Replacing residues in a minibinder against a WYL domain-containing protein

The target is a WYL domain-containing protein from Paenibacillaceae.

Target sequence: MSKKKIAEQLGKQEESINLVVELGPKAIAQFKKYHPLKMTISYTNPYQTTAILKTFLNVHHPDELTEITNWLLFLGADIKVREIPKEVVEELQDRVEVLGNK

Starting binder sequence: SPEDEAYSRMFERLMEEMEERIREVASEEEAREFVKDSRTFLFSLMEELRKKGYSFEEIERLLRKLVNYFVAQVRRMKEAERAAAQ

Predicted complex (target, then binder):
Amino acid sequence: MSKKKIAEQLGKQEESINLVVELGPKAIAQFKKYHPLKMTISYTNPYQTTAILKTFLNVHHPDELTEITNWLLFLGADIKVREIPKEVVEELQDRVEVLGNK
Amino acid sequence: SPEDEAYSRMFERLMEEMEERIREVASEEEAREFVKDSRTFLFSLMEELRKKGYSFEEIERLLRKLVNYFVAQVRRMKEAERAAAQ
Repeated sequence: MSKKKIAEQLGKQEESINLVVELGPKAIAQFKKYHPLKMTISYTNPYQTTAILKTFLNVHHPDELTEITNWLLFLGADIKVREIPKEVVEELQDRVEVLGNK
Repeated sequence: SPEDEAYSRMFERLMEEMEERIREVASEEEAREFVKDSRTFLFSLMEELRKKGYSFEEIERLLRKLVNYFVAQVRRMKEAERAAAQ
């Protein structure tokens, strides 16, 4: 295995921490108004009523983790989780414990 | 399966609890709509966490905290509406 291939696998390992959500029409509208990070959406149909949002998180940037978590809580509805890194799950738990305390 | 039944019962109980708590500050129709809007997110999160090997207790704890958060957000929104109307 070449040094280049080893480096690519290590890079993919760090980039394998990603968030994937399916957006409904309300969530698409909110994404167009505001979205953190350099995100892309891919429409699943020609009428643009459903889209897939996929983003790669850099776990060494705590601001990115906070920003994406706040964005998820802001959307809260009209999304379907397809893949969520444990780092986002942990951030969600910490934030909603403080904000939704009961 | 017995495991699937346990998750279904827990999830439906949380949704019923959320709807009841929202009805305290919003109309019956509004409460139903909020629960409908959040159900897909919460259910899909639960299923993804099951796949990742989180325990039933861990998943229940997180879902309950999210329900508490959503109820708190609805309460804040309704209080702001009342304040603006005065």

All the structures and binding effects that follow come from computation, and none has been measured.

Suppose we can only afford variants that improve binding. Does S44T qualify? Ser44, on the binder's second helix, rests against the target's Lys80 and Val81 and hydrogen bonds to the Val81 backbone. The replacement does not qualify: predicted binding goes down, and the starting design remains the current lead.

Thr44 keeps the same contacts. Elsewhere, the target's Glu83 gains a salt bridge with binder Lys52 but lies near the like charge of binder Glu48, and binder Phe70 leaves target Gly76. The extra methyl group may shift how the binder sits.

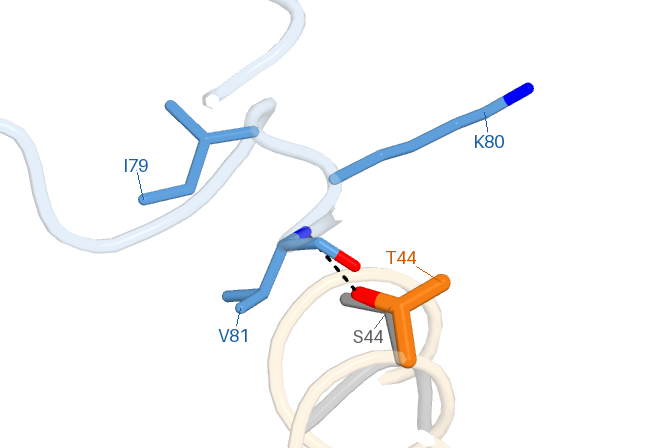
The S44T replacement, with the old side chain in gray, the new one in orange, and target residues Ile79, Lys80 and Val81 in blue. Here and below, any dashes link polar atoms that lie close in one sampled model; only those that persist from model to model count as bonds in the text.

Leu62, on the binder's third helix, lies against the target's Gln93. A colleague thinks L62E binds more poorly than the current lead. Is that so? Yes, predicted binding is far weaker, and the variant cannot be placed reliably on the target. A likely reason is the cost of putting a charge where a hydrophobic side chain was sheltered from water.

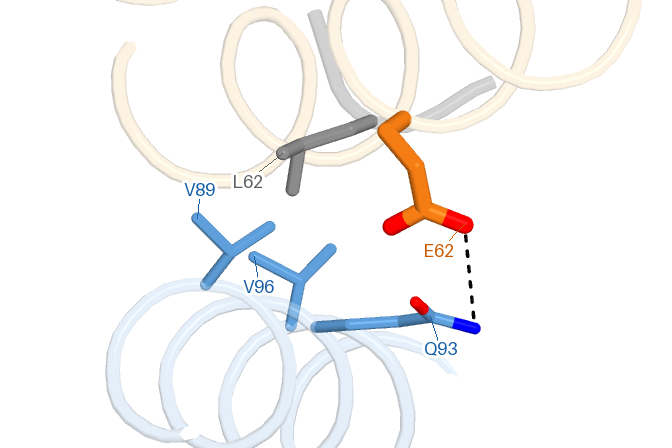
The L62E replacement, with target residues Val89, Gln93 and Val96.

Can we order R61K without fear of losing binding? Arg61, on the binder's third helix, has no lasting contact with the target in this design. We can, as binding is expected to hold steady, though the current lead stays unchanged. Lysine finds no regular partner either, so trading one long, positive side chain for another seems to matter little.

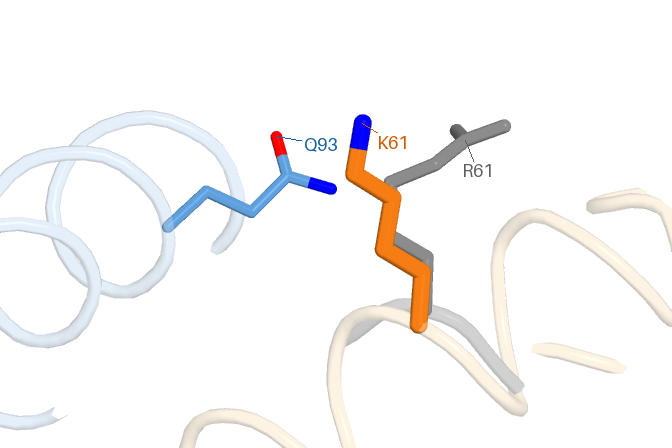
The R61K replacement, with target residue Gln93.

Glu48, on the binder's second helix, leans on the target's Val81 and Glu83. Would E48Y earn a place in a budget reserved for improvements? It would not, because computed binding falls.

Tyr48 reaches along the target from Val81 to Ile84, hydrogen bonding to Glu83 and the Ile84 backbone. Meanwhile, binder Ser44 loses its packing against target Val81, and binder Leu45 parts from target Ile84. The ring may win its contacts at the expense of its neighbors.

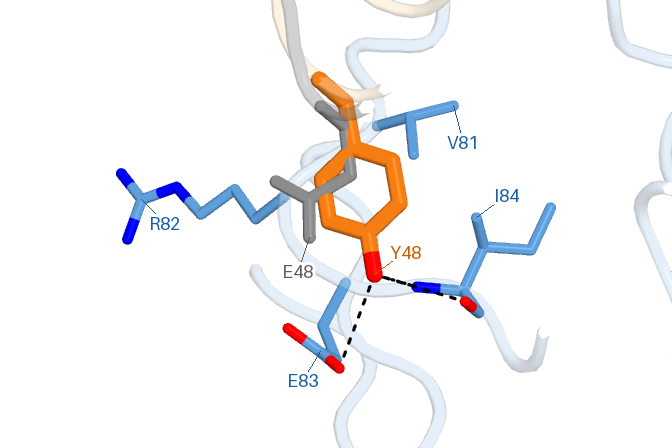
The E48Y replacement, with target residues Val81, Arg82, Glu83 and Ile84.

Leu66, on the binder's third helix, only grazes the target's Leu73 and Val96. Would you agree with someone who expects L66N to weaken binding? The prediction agrees, by a wide margin, and offers no dependable bound arrangement. Such light contacts hardly explain the loss. Leucine may help hold the binder's helices together, a job poorly suited to polar asparagine.

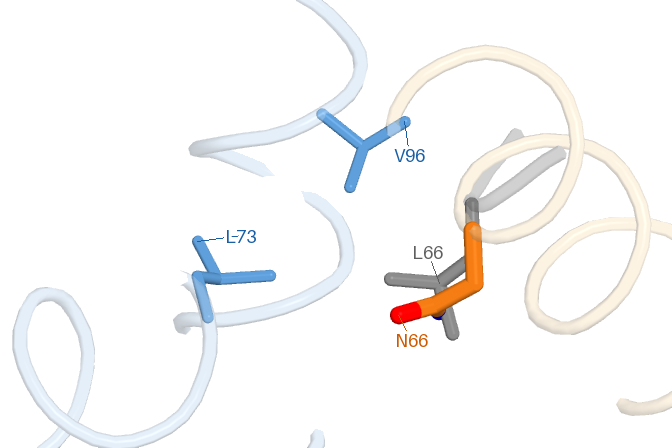
The L66N replacement, with target residues Leu73 and Val96.

Back at the binder's Arg61, still without a steady target partner, is R61S safe to order? Yes, modelled binding stays about level, and we keep the current lead. Serine just brushes the target's Gln93. Apparently neither length nor positive charge is needed at this position in the present design.

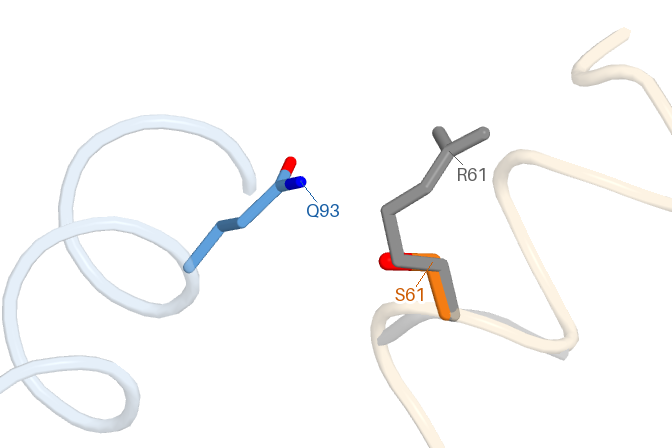
The R61S replacement, with target residue Gln93.

The next step, S44A, removes the hydroxyl from binder Ser44, which touches target Lys80 and Val81 and bonds to the latter's backbone. Is it worth funding as an improvement? No, predicted binding drops sharply, with no trustworthy placement of the binder. Alanine is small and suits a helix, so the missing hydrogen bond is the likeliest cause.

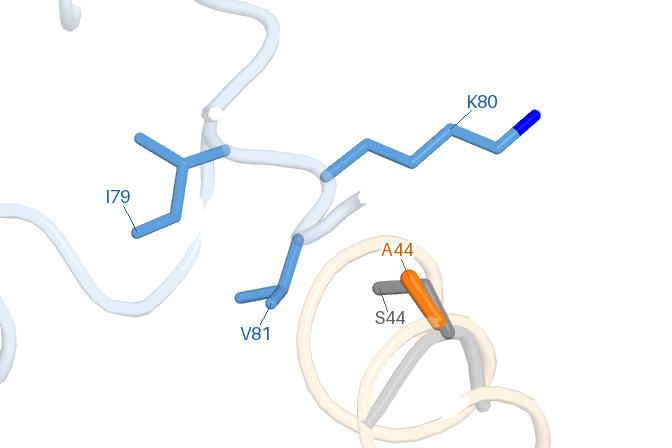
The S44A replacement, with target residues Ile79, Lys80 and Val81.

Phe41, on the binder's second helix, covers the target's Ile79 and Val81 and shares a backbone hydrogen bond with Ile79. Is a colleague justified in thinking F41M binds less well? Yes, it is predicted to bind more weakly.

Met41 touches target Ala77 and Ile79, but the Val81 contact and the backbone bond are gone. Binder Asp37 also loses its backbone bond to target Asp78, while binder Leu45 and Glu48 come away from target Ile84 and Val81, respectively. The broad, rigid ring probably seats this helix better than a flexible chain can.

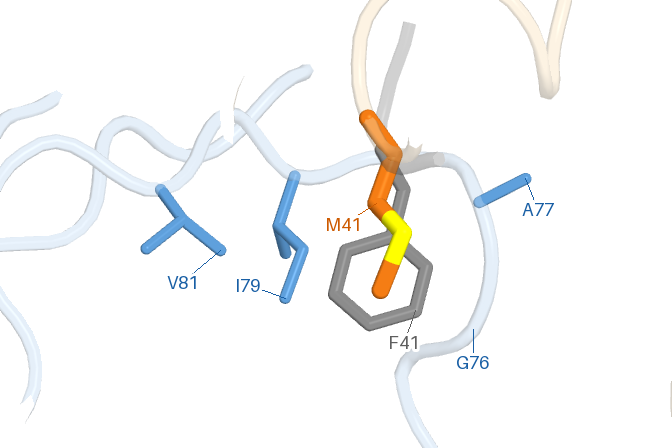
The F41M replacement, with target residues Gly76, Ala77, Ile79 and Val81.

Could we order S44I and count on keeping binding? It puts a branched hydrocarbon where the binder's serine meets target Lys80 and Val81. We could not: the expected loss is large, and no convincing complex emerges. Isoleucine's side chain cannot hydrogen bond to the target backbone, and its bulk may also crowd the strand.

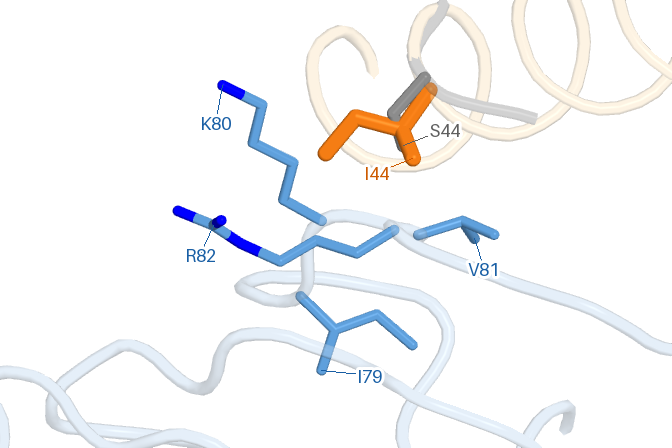
The S44I variant laid onto the earlier design's pose, with target residues Ile79, Lys80, Val81 and Arg82.

Ser38, on the binder's second helix, makes only glancing contact with Gly76 and Ala77 in a target loop. If we pay only for gains, does S38R qualify? It does. Predicted binding goes up, and this variant becomes the current lead. Arg38 merely skims target Ala77, so the contacts do not explain the gain. Arginine's greater tendency to form a helix is one possibility.

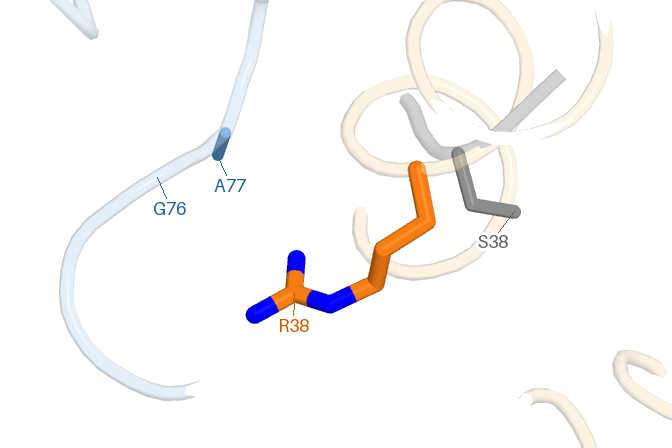
The S38R replacement, with target residues Gly76 and Ala77.

Next door, binder Asp37 forms a salt bridge with target Lys26 and a backbone hydrogen bond with target Asp78. Does D37N bind more poorly, as a colleague suggests? No, computed binding is comparable, and the current lead keeps aspartate. Asn37 hydrogen bonds to Lys26 and preserves the backbone link, which suggests that a neutral polar partner is enough here.

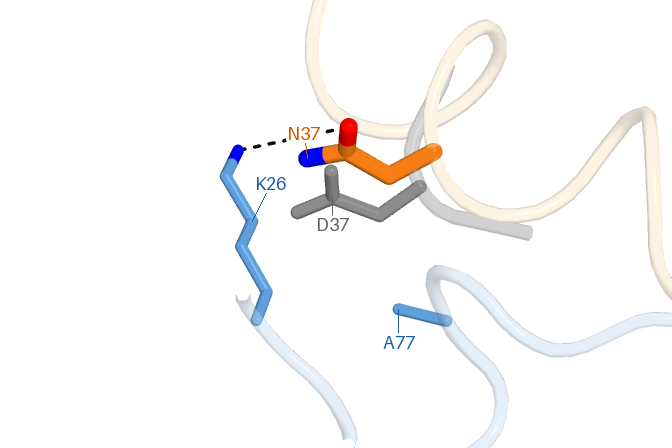
The D37N replacement, with target residues Lys26 and Ala77.

With S44Q, a longer polar side chain replaces the binder serine that sits against target Lys80 and bonds to the backbone of target Val81. Can we order it without worry? No, predicted binding is much weaker, and the binder's position becomes uncertain. Glutamine can form hydrogen bonds, but its amide probably reaches too far to stand in for the hydroxyl.

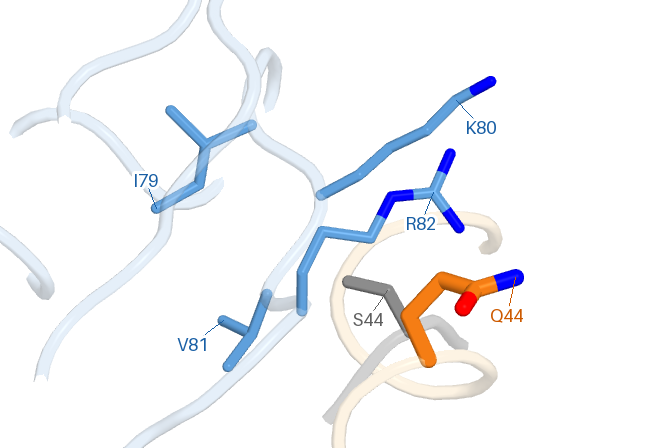
The S44Q replacement, with target residues Ile79, Lys80, Val81 and Arg82.

In the current lead, Lys65 on the binder's third helix lies against target Glu97 and forms a salt bridge with it. Does K65L deserve money set aside for improvements? Yes, modelled binding rises, and the replacement joins S38R in the current lead.

Leu65 nestles against target Val96 and Glu97, while binder Arg61 takes up a salt bridge with Glu97. The design thus seems to gain hydrophobic packing while still giving that charge a partner, although this step cannot separate the two effects.

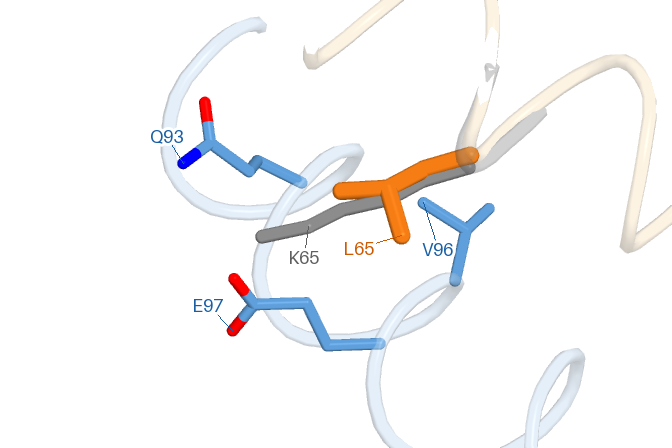
The K65L replacement, with target residues Gln93, Val96 and Glu97.

A colleague expects S44M to fall short of this new lead. Given the binder serine's contacts with target Lys80 and Val81, do you share that view? The prediction bears it out, with a steep loss and no well-defined binding position. Methionine is flexible, but it lacks the hydroxyl and presumably needs more room than this site offers.

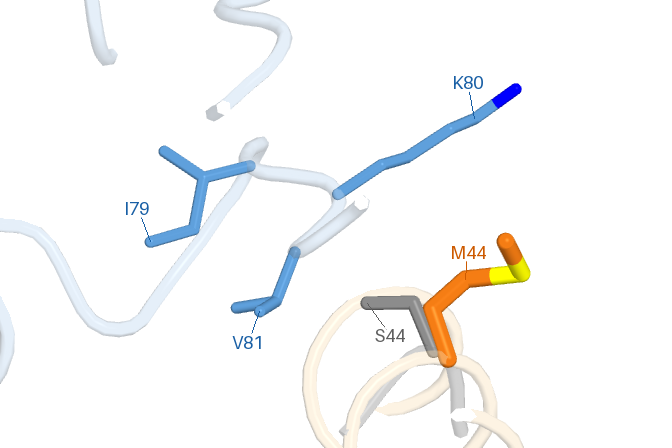
The S44M replacement, with target residues Ile79, Lys80 and Val81.

What about ordering S44T now that the binder carries Arg38 and Leu65? Its serine still touches target Lys80 and Val81 and bonds to the Val81 backbone. This time binding is predicted to hold steady, and the current lead retains serine.

Threonine preserves both the packing and the hydrogen bond, consistent with a need for a short hydroxyl-bearing side chain. The shifts seen earlier around target Glu83 and Gly76 do not recur, so the cost of its methyl group may depend on the rest of the binder.

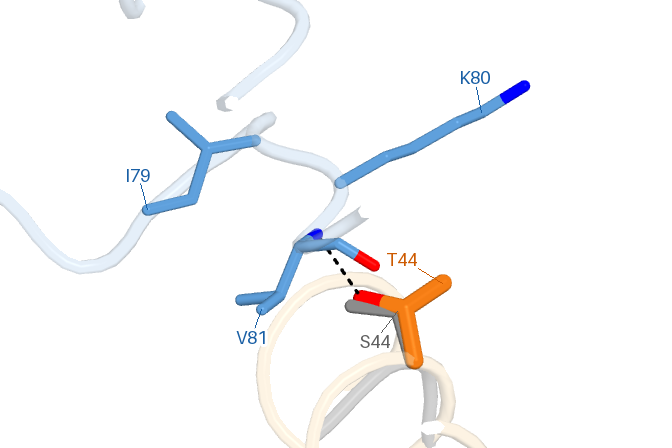
The S44T replacement, with target residues Ile79, Lys80 and Val81.

Binder Leu66 lightly touches target Leu73 and Val96. Would L66I pass our rule of buying only improvements? It would not, since computed binding is flat. Ile66 settles against Val96, and binder Arg38 makes firmer contact with target Ala77, to no clear benefit. Set beside the asparagine result, this suggests that hydrophobic character matters more here than exact shape.

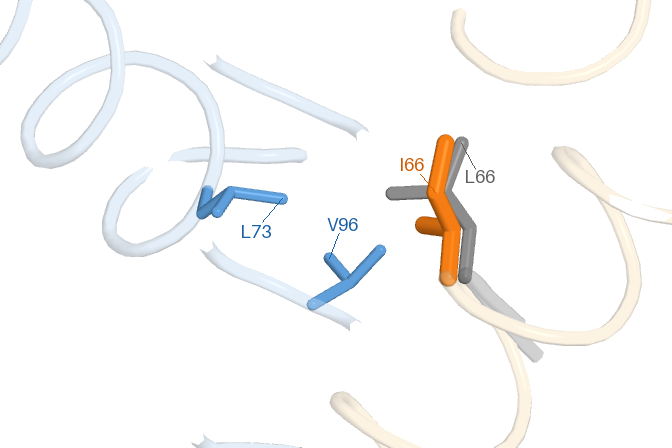
The L66I replacement, with target residues Leu73 and Val96.

Leu49, on the binder's second helix, sits against target Val89. Is it true, as someone claims, that L49F binds less well? Yes, far less well in the prediction. Phe49 still meets Val89, and binder Arg38 gains packing against target Ala77, but binder Lys52 loses target Ile84 and binder Tyr54 loses Val89. The larger ring may wedge this end of the interface apart.

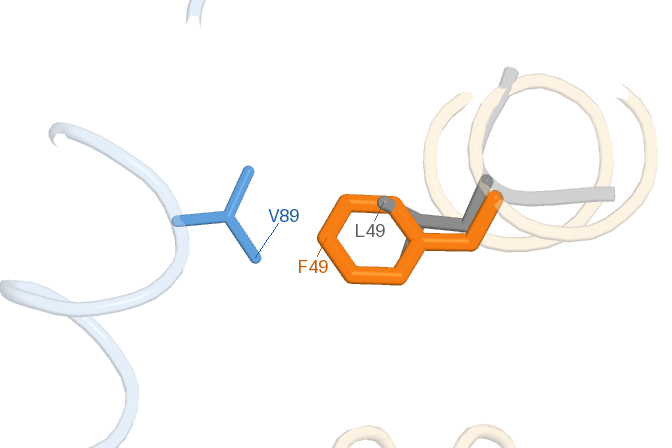
The L49F replacement, with target residue Val89.

Binder Arg38 makes at most faint contact with target Gly76 and Ala77. Can we order R38H without giving up binding? Yes, predicted binding is about the same, and the current lead stands. His38 fits more closely against both loop residues with no evident gain. Because histidine is mostly neutral, arginine's advantage over serine probably does not depend on charge, and because it is only a modest helix former, helix preference is a doubtful explanation too.

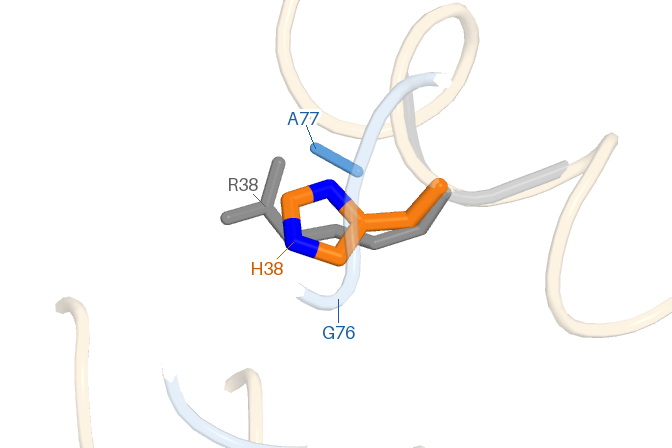
The R38H replacement, with target residues Gly76 and Ala77.

The best design overall carries S38R and K65L. It is predicted to bind far better than the starting design, and its interface is modelled with confidence.

Final binder sequence: SPEDEAYSRMFERLMEEMEERIREVASEEEAREFVKDRRTFLFSLMEELRKKGYSFEEIERLLRLLVNYFVAQVRRMKEAERAAAQ

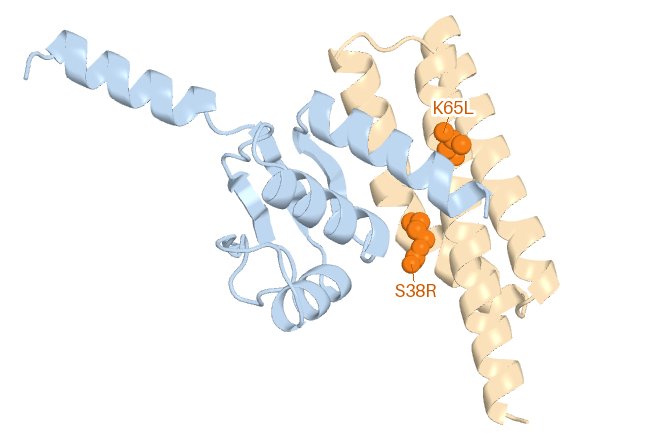
The whole final complex, with the target in pale blue, the binder in pale orange, and the side chains that differ from the start as orange spheres.

So what does this target want from a binder? Along the target strand from Ile79 to Glu83, the predictions favor a closely seated helix with phenylalanine at binder position 41 and a small hydroxyl side chain at 44, most reliably serine. Binder position 37 can meet target Lys26 with aspartate or asparagine, and 38 does better with arginine or histidine than with serine. Farther along, they favor keeping binder Glu48 and Leu49.

Against the target helix bearing Gln93, Val96 and Glu97, the predictions favor leucine at binder positions 62 and 65, and leucine or isoleucine at 66. Binder Arg61 ends up paired with Glu97, and its tolerance of replacement was seen only before that bridge formed. Binder Tyr69 covers target Leu73, Val96 and Leu99, though no step tests it.

The predictions argue against losing the hydroxyl or lengthening the side chain at binder position 44, putting glutamate at 62 or asparagine at 66, and adding aromatic bulk at 48 or 49, where a larger residue comes with lost contacts for its neighbors.